# Designing a minibinder against a mycobacterial glyoxalase family protein

The starting design is a 74-residue minibinder that lays its strands alongside those of its target, a glyoxalase/bleomycin resistance/dioxygenase family protein from Mycobacteriaceae. Nobody has measured binding here: every structure and outcome comes from a predictive model.

Target: MVLYVPTALLDATAAFYAALLDVEPVTEKHSGGPMHYSVSSGLTGLTIECYPAGDRPATRTRLSFRGTTVRETVARLIAVDVEVKQTGKYRWEALDPAGNTVVLGGSTSYDRLTAPSGLTWADGHPPTRK

Starting design: GIPFPFNINPEAIAPEIPLEVEQEFPDGSRARAVRDAKRDRDSDGSYYVDVVYIRTDANGRVLERVTQRVRIRR

A model of the two together, with the target as the first chain:
């Protein structure tokens, strides 16, 4: 996943997602491209990349994360002085340094899109709703 | 189809922990990726993992769904 971030906020934004994913950010440069950060979670398999926006519009988005580690993620963000607001019994929100909204917990998309239609869960477990 | 914005390696270290990530765009459309929890191990310790990619419009209508199934042999 690629985020285009104002250059002044690049380091702080990469550090935010590094804390979110509990990893160290890696500085990268591809041939002909700008220096950027890669934040790769071996635990979950997710990679987030932070690029300087340059002349393109900076990313303005809302990211939602769900999983059994959401409470541990919230605790890590708080431990590094991120303001995390609880917005529901199982839902927290924060802002990344570039102003993108990050939601932790929240409703699972499985309940709306993957429940008993036979989509991809051939394992006999129903889509999770908590 | 249209490329999804996610980079998810199915060979994650903790395959028993499900992951769901969603990006909502300014037009209200959404892209979602779900890495399934490991189900069963075969007698050799191998198992499979699904990564499901779903794109919806602003009204929640499914525009695209792709399933990537990977067998893990480690």
């Amino acid at each position: 996943m690629v985020l285009y971030v104002p250059t002044a906020l690049l380091d702080a934004t990469a550090a935010f997602y590094a804390a979110l994913l509990d990893v160290e950010p890696v500085t990268e440069k591809h041939s002909g491209g700008p220096m950027h950060y890669s934040v790769s979670s071996g635990l979950t398999g997710l990679t987030i990349e932070c690029y300087p926006a340059g002349d393109r519009p900076a990313t303005r988005t809302r990211l939602s994360f769900r999983g059994t580690t959401v409470r541990e993620t919230v605790a890590r963000l708080i431990a590094v002085d991120v303001e995390v607001k609880q917005t529901g019994k199982y839902r927290w929100e924060a802002l990344d340094p570039a102003g993108n909204t990050v939601v932790l917990g929240g409703s699972t998309s499985y309940d709306r899109l993957t429940a008993p239609s036979g989509l991809t869960w051939a394992d006999g477990h129903p889509p999770t709703r908590k | 189809g249209i490329p999804f914005p996610f980079n998810i390696n199915p060979e994650a270290i903790a395959p028993e922990i499900p992951l769901e990530v969603e990006q909502e765009f300014p037009d209200g459309s959404r892209a979602r990726a779900v890495r399934d929890a490991k189900r069963d191990r075969d007698s050799d310790g191998s198992y499979y993992v699904d990564v499901v990619y779903i794109r919806t419009d602003a009204n929640g209508r499914v525009l695209e769904r792709v399933t990537q199934r990977v067998r893990i042999r480690r």

The binder's first strand pairs with target Gly45 and Thr47, and the following loop runs past target residues 42 to 44. Its second strand makes backbone hydrogen bonds with target Arg62, Ser64 and Arg66. Each candidate carries substitutions in the binder and is compared with the parent, the best design so far.

## 1. Binder positions 12, 35 and 52

Q: Do p.Ala12Glu, p.Arg35Val and p.Val52Lys together leave predicted binding intact?

A: No, they impair it severely. In the parent, loop residue Ala12 and third-strand Arg35 rest against target Thr44, and Arg35 also hydrogen-bonds to its backbone. Val52 has no lasting target contact. The candidate has no reliable pose, and the loss cannot be assigned to one substitution.

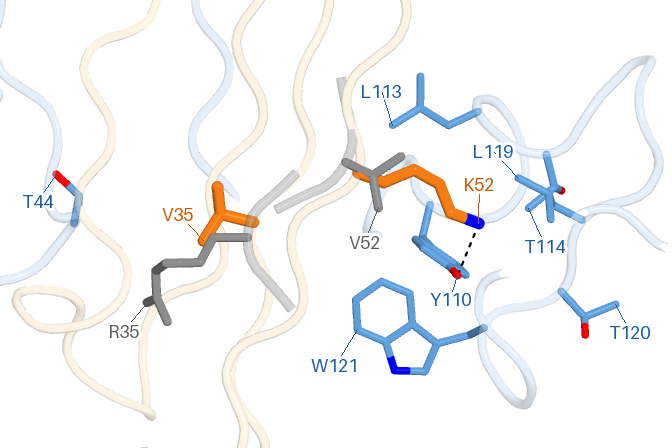
Substitutions p.Val52Lys and p.Arg35Val with target Thr44, Tyr110 and Leu113; old side chains are gray, new ones orange and target residues blue. The close-ups each come from a single predicted structure, whose polar contacts are dashed; the text goes by what most predictions agree on, which may be fewer bonds.

## 2. Binder positions 20, 23 and 36

Q: True or false: p.Glu20Ala, p.Gln23Tyr and p.Asp36Pro would boost predicted affinity.

A: False; it falls sharply. On the second strand, Glu20 hydrogen-bonds to target Ser109, and Gln23 to target Thr61. Alanine has no polar side chain, tyrosine is bulkier than glutamine, and proline may distort the third strand. Any of these could explain why the model cannot place the candidate.

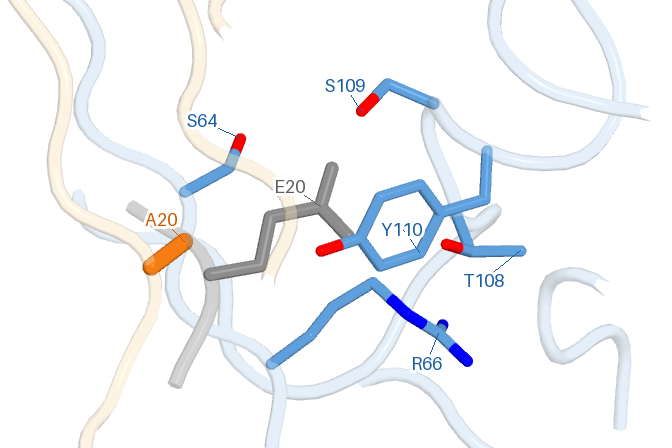
Substitution p.Glu20Ala, overlaid on the parent's pose, with target Arg66 and Ser109.

## 3. Binder positions 22, 32 and 35

Q: Is the candidate with p.Glu22Asp, p.Arg32His and p.Arg35Asp predicted to bind less well than the parent?

A: Yes, far less well. Glu22 pairs through its backbone with target Ser64, while Arg32 and Arg35 hydrogen-bond to target Ser109 and Thr44. The shorter replacements may not reach those partners, and aspartate generally suits strands poorly. No dependable pose emerges.

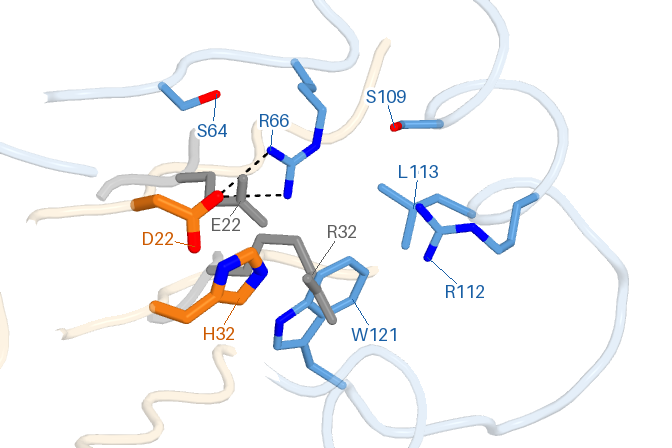
Substitutions p.Glu22Asp and p.Arg32His with target Ser64, Arg66 and Ser109.

## 4. Binder positions 22, 35 and 65

Q: Does modelled binding survive p.Glu22Arg, p.Arg35Met and p.Arg65Glu?

A: No, it suffers badly. Methionine lacks the group that Arg35 offers to the backbone of target Thr44. Charge also reverses at position 22, opposite target Ser64, and at position 65, which only grazes target Leu119. With the pose uncertain, these effects cannot be separated.

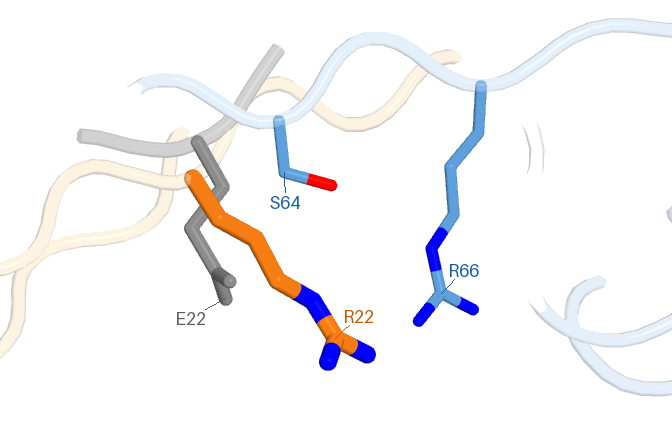
Substitution p.Glu22Arg with target Ser64 and Arg66.

## 5. Binder positions 22, 39 and 50

Q: True or false: p.Glu22Gln, p.Arg39His and p.Asp50Phe would raise computed affinity.

A: False; it goes down, and the placement becomes unreliable. Glutamine could in principle keep the backbone pairing with target Ser64, and neither Arg39 nor Asp50 steadily touches the target. The contacts do not explain this result.

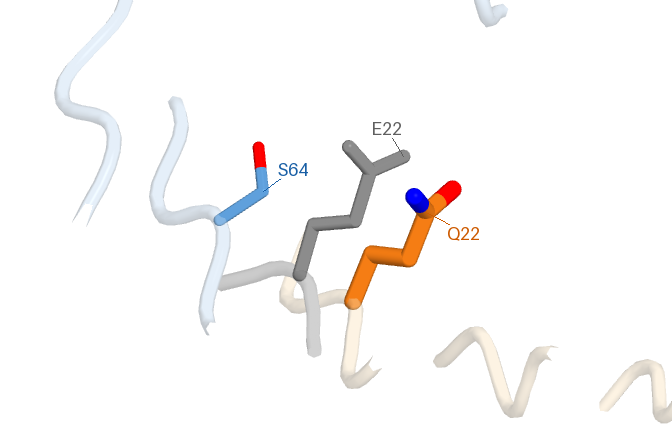
Substitution p.Glu22Gln with target Ser64.

## 6. Binder positions 19, 50 and 67

Q: Is weaker binding expected with p.Leu19Met, p.Asp50Glu and p.Thr67Lys?

A: Yes, weaker, with no convincing pose. Leu19 packs against target Leu46, and fifth-strand Thr67 against target Thr120, while Asp50 has no steady partner. Longer, more flexible side chains may fit those two sites less snugly.

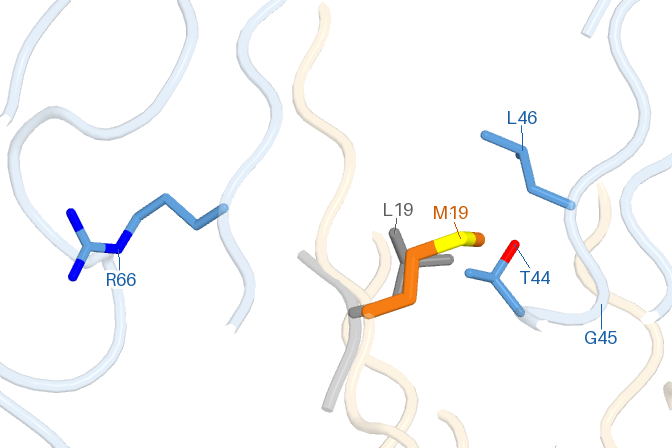
Substitution p.Leu19Met, overlaid on the parent's pose, with target Thr44 and Leu46.

## 7. Binder position 35

Q: Does p.Arg35Val alone leave predicted binding intact?

A: No, it impairs it, and the model loses confidence in the pose. Valine is too short and nonpolar to reproduce arginine's hydrogen bond to the backbone of target Thr44. The starting design therefore seems to lean on that contact.

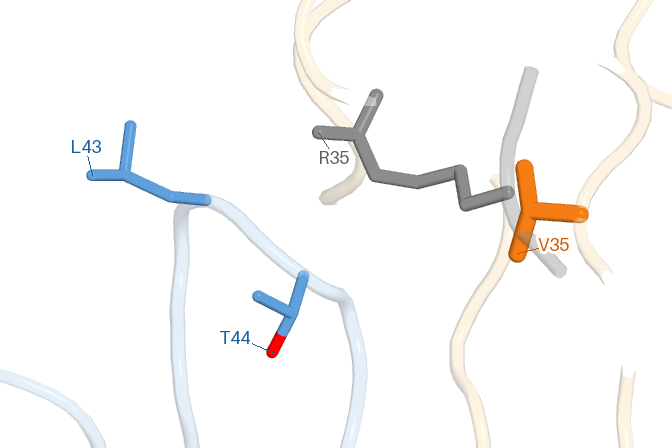
Substitution p.Arg35Val with target Leu43 and Thr44.

## 8. Binder positions 14, 35 and 67

Q: True or false: p.Ala14Pro, p.Arg35Leu and p.Thr67Arg would improve modelled affinity.

A: False; it declines. Loop residue Ala14 pairs with the backbone of target Leu43, and proline has no amide hydrogen to donate. Leucine cannot supply the Arg35 hydrogen bond, and arginine adds bulk beside target Thr120. Without a trustworthy pose, all remain suspects.

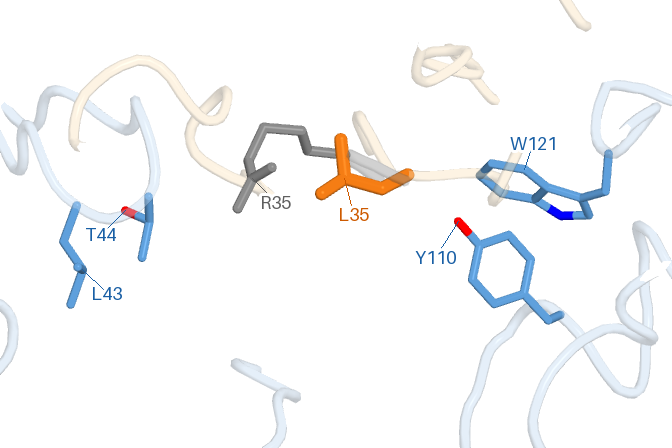
Substitution p.Arg35Leu, overlaid on the parent's pose, with target Leu43 and Thr44.

## 9. Binder positions 20, 36 and 39

Q: Is the candidate with p.Glu20Arg, p.Asp36Asn and p.Arg39Leu predicted to bind less well?

A: Yes, much less well, and it finds no settled pose. Of these positions, only Glu20 steadily contacts the target, lying against its Arg66. An arginine there could be repelled, though this candidate does not isolate that effect. The starting design remains the parent.

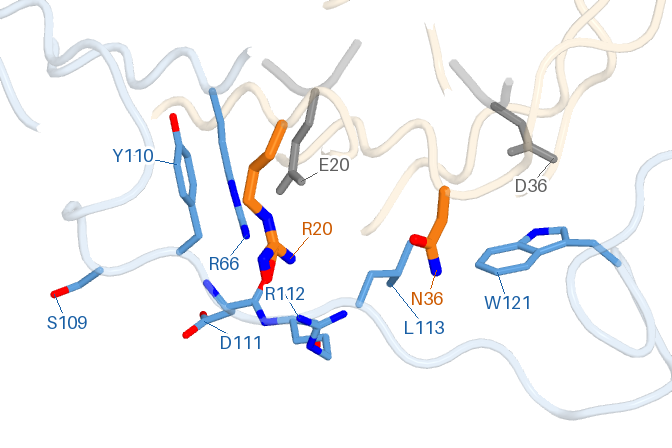
Substitutions p.Glu20Arg and p.Asp36Asn with target Arg66, Ser109 and Tyr110.

## 10. Binder positions 16, 18 and 35

Q: Do p.Glu16Asp, p.Pro18Ile and p.Arg35Val preserve computed binding?

A: Yes, and they improve it. Pro18 only packs against target Thr68, whereas Ile18 hydrogen-bonds to it through the backbone. Replacing proline frees an amide hydrogen, which plausibly extends the strand pairing. Asp16 brushes the same threonine.

Val35 has no steady target contact. Binder Ile13 leaves target Gly42 and, along with Ile17, now packs against target Thr44. Since p.Arg35Val alone is unfavorable, the other two substitutions apparently compensate or change its setting. All three carry forward in the new parent.

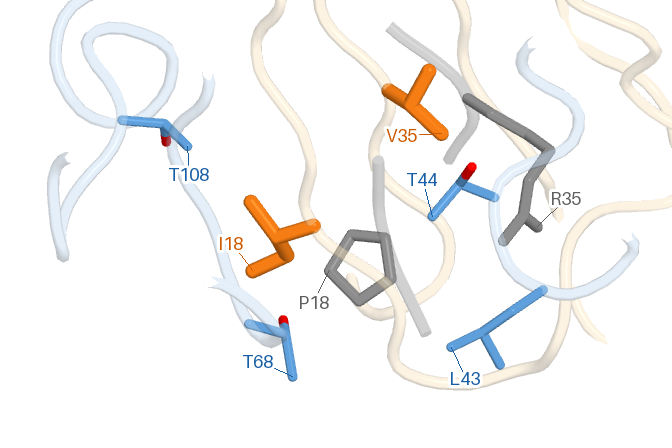
Substitutions p.Pro18Ile and p.Arg35Val with target Thr44 and Thr68.

## 11. Binder position 22

Q: True or false: p.Glu22Arg would boost predicted affinity.

A: False; it drops. The pose slips so that residue 22 pairs with target Arg62 instead of Ser64, bringing positive charges together. Binder Asn7 also loses its pairing with target Thr47. Repulsion and the disturbed first strand may both contribute.

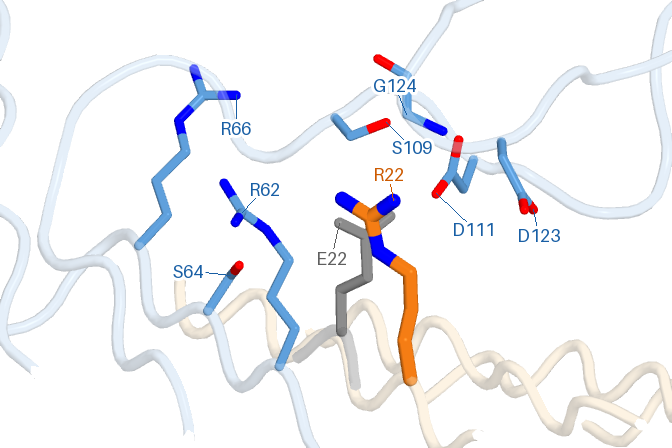
Substitution p.Glu22Arg with target Arg62, Ser64 and Arg66.

## 12. Binder position 20

Q: Does the p.Glu20Tyr candidate bind less well than the parent in the model?

A: No, about as well. In this parent, Glu20 forms a salt bridge with target Arg66. Tyr20 instead pairs with target Ser64 in a shifted pose and packs against target Tyr110 and Leu113. That packing may offset the lost charge pair. The parent keeps Glu20.

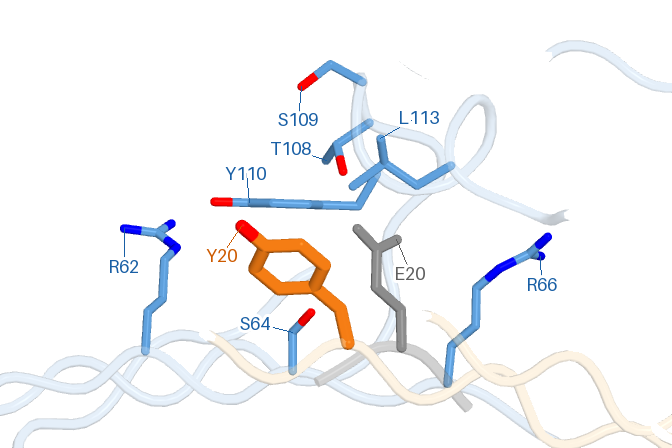
Substitution p.Glu20Tyr with target Ser64, Arg66, Tyr110 and Leu113.

## 13. Binder positions 5, 7 and 16

Q: Do p.Pro5Val, p.Asn7Leu and p.Asp16Thr leave predicted binding intact?

A: No, they weaken it greatly, leaving no credible pose. Pro5 and Asn7 pair with the backbone at target Met1 and Thr47, while Asp16 skims target Thr68. The replacements could make the same backbone bonds, so a change in local shape is possible, but the contacts give no clear cause.

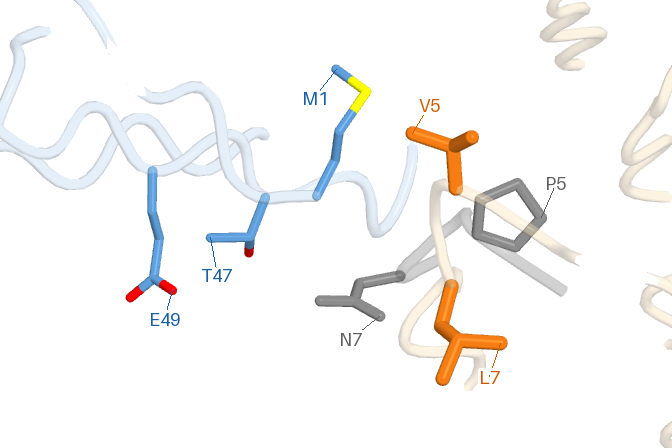
Substitutions p.Asn7Leu and p.Pro5Val with target Met1 and Thr47.

## 14. Binder position 38

Q: True or false: p.Lys38Arg would increase computed affinity.

A: True, it goes up. Loop residue Lys38 has no lasting partner, but Arg38 forms a salt bridge with target Asp111, perhaps helped by its longer reach. Binder Gln23 and Ile54 lose packing against target Thr61 and Leu113. This candidate becomes the parent.

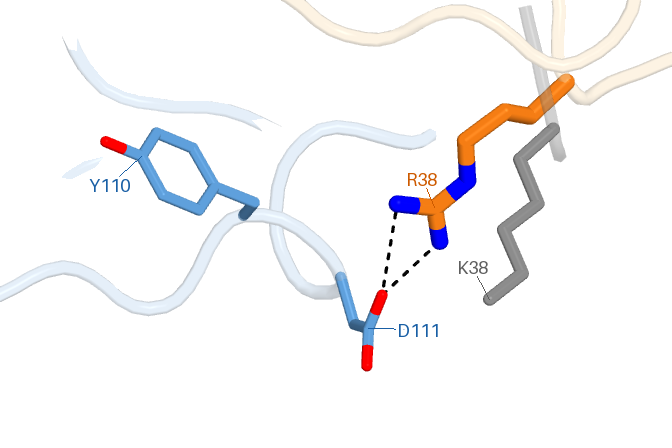
Substitution p.Lys38Arg with target Tyr110 and Asp111.

## 15. Binder position 13

Q: Is the p.Ile13Asn candidate expected to bind less well than the parent?

A: Yes, far less well. Ile13 packs against target Thr44, and with asparagine the model cannot place the binder reliably. This loop position probably prefers a nonpolar side chain to an amide that needs hydrogen-bond partners.

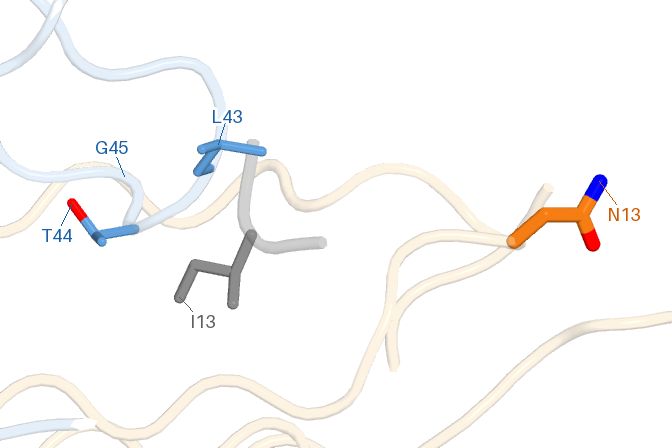
Substitution p.Ile13Asn, overlaid on the parent's pose, with target Leu43, Thr44 and Gly45.

## 16. Binder positions 13, 29 and 38

Q: Does modelled binding hold up under p.Ile13Val, p.Ser29Thr and p.Arg38Ala?

A: Yes, and it improves. Val13 stays nonpolar but only lightly touches target Leu43, Thr44 and Gly45. Position 29 has no steady target contact before or after, and Ala38 gives up the salt bridge to target Asp111, which is evidently dispensable here. The contacts do not account for the gain. All three substitutions enter the new parent.

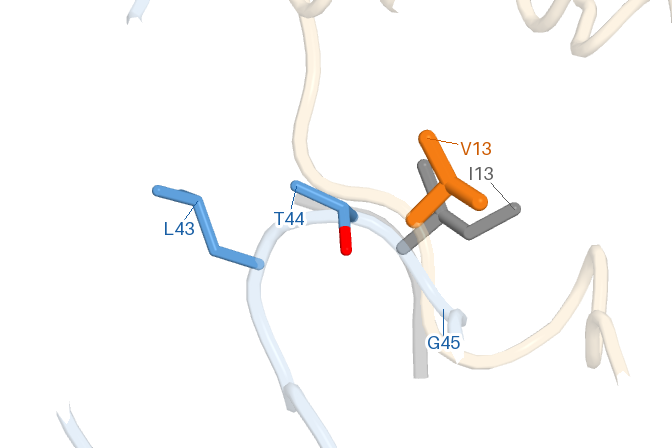
Substitution p.Ile13Val with target Leu43, Thr44 and Gly45.

## 17. Binder positions 13, 18 and 68

Q: True or false: p.Val13Met, p.Ile18Ser and p.Gln68Glu would boost predicted affinity.

A: False; it falls steeply. Met13 packs against target Thr44, but the pose shifts and Ser18 pairs with target Arg66 instead of Thr68. Binder Pro5, Ile8 and Ile17 lose their contacts with target Met1, Leu46 and Thr44. Binder position 68 still has no steady partner. Serine's weaker strand preference or methionine's length may be responsible.

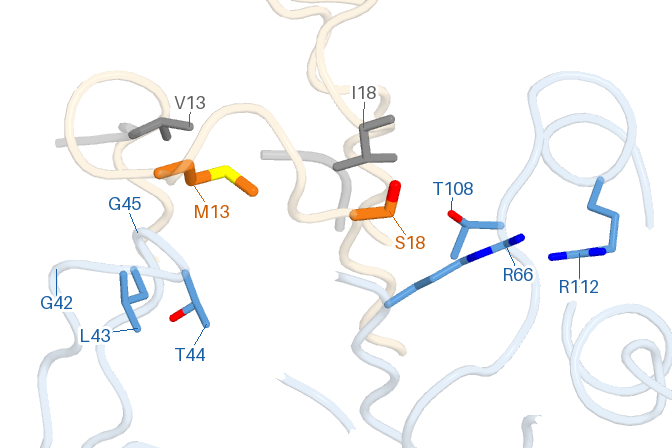
Substitutions p.Ile18Ser and p.Val13Met with target Thr44 and Arg66.

## 18. Binder positions 7, 19 and 24

Q: Is the candidate with p.Asn7Phe, p.Leu19Asp and p.Glu24Trp predicted to bind less well?

A: Yes, much less well, and its pose is unresolved. Asn7 pairs with target Thr47, Leu19 packs against target Thr44, and Glu24 bonds through its backbone to target Thr61 and Arg62. A charge at the leucine's site or large rings on the paired strands could each be disruptive.

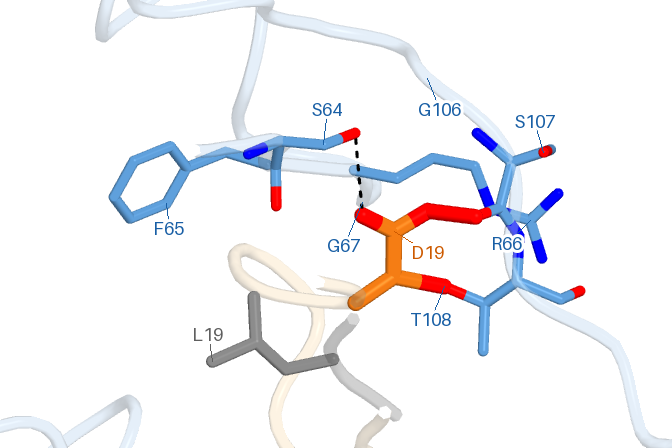
Substitution p.Leu19Asp with target Phe65, Arg66 and Gly67.

## What the predictions favor

The best design overall is candidate 16, which has a confidently modelled interface and is predicted to bind far better than the start. It carries p.Ile13Val, p.Glu16Asp, p.Pro18Ile, p.Ser29Thr, p.Arg35Val and p.Lys38Ala.

Final design: GIPFPFNINPEAVAPDIILEVEQEFPDGTRARAVVDAARDRDSDGSYYVDVVYIRTDANGRVLERVTQRVRIRR

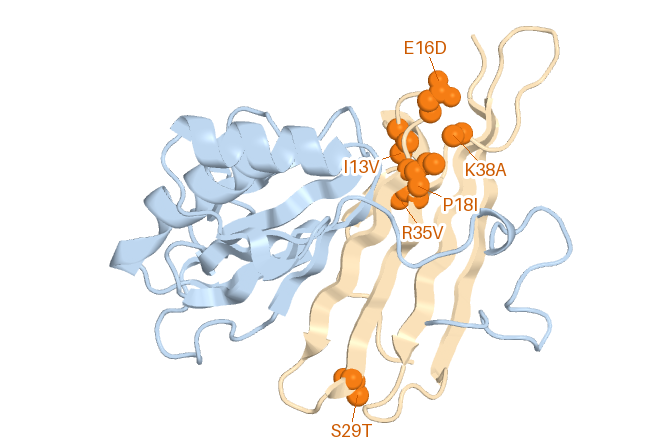
The whole final complex, with the target pale blue, the binder pale orange and side chains that differ from the start as orange spheres.

The predictions favor a binder that pairs backbone to backbone with two stretches of this target. Binder Asn7, Asn9 and Ala14 meet target Thr47, Gly45 and Leu43, while Ile18, Glu20, Glu22 and Glu24 meet target Thr68, Arg66, Ser64 and Arg62. Position 18 seems best served by a strand-forming residue with a free backbone amide.

Nonpolar side chains fill in around that pairing: binder Ile8 against target Leu46, Ile17 and Leu19 against Thr44, Val21 against Phe65, and Val34 against Tyr110. Position 13 accommodates valine or isoleucine. Among polar contacts, binder Gln23 hydrogen-bonds to target Thr61, and Glu20 engages target Arg66 and Ser109, although tyrosine at 20 does about as well in a shifted pose.

The predictions argue against asparagine at binder position 13, arginine at 22, and removing Arg35 from the starting design on its own. Arginine at 20, aspartate at 19 and proline in the paired segments also look risky, though each appears only alongside other substitutions.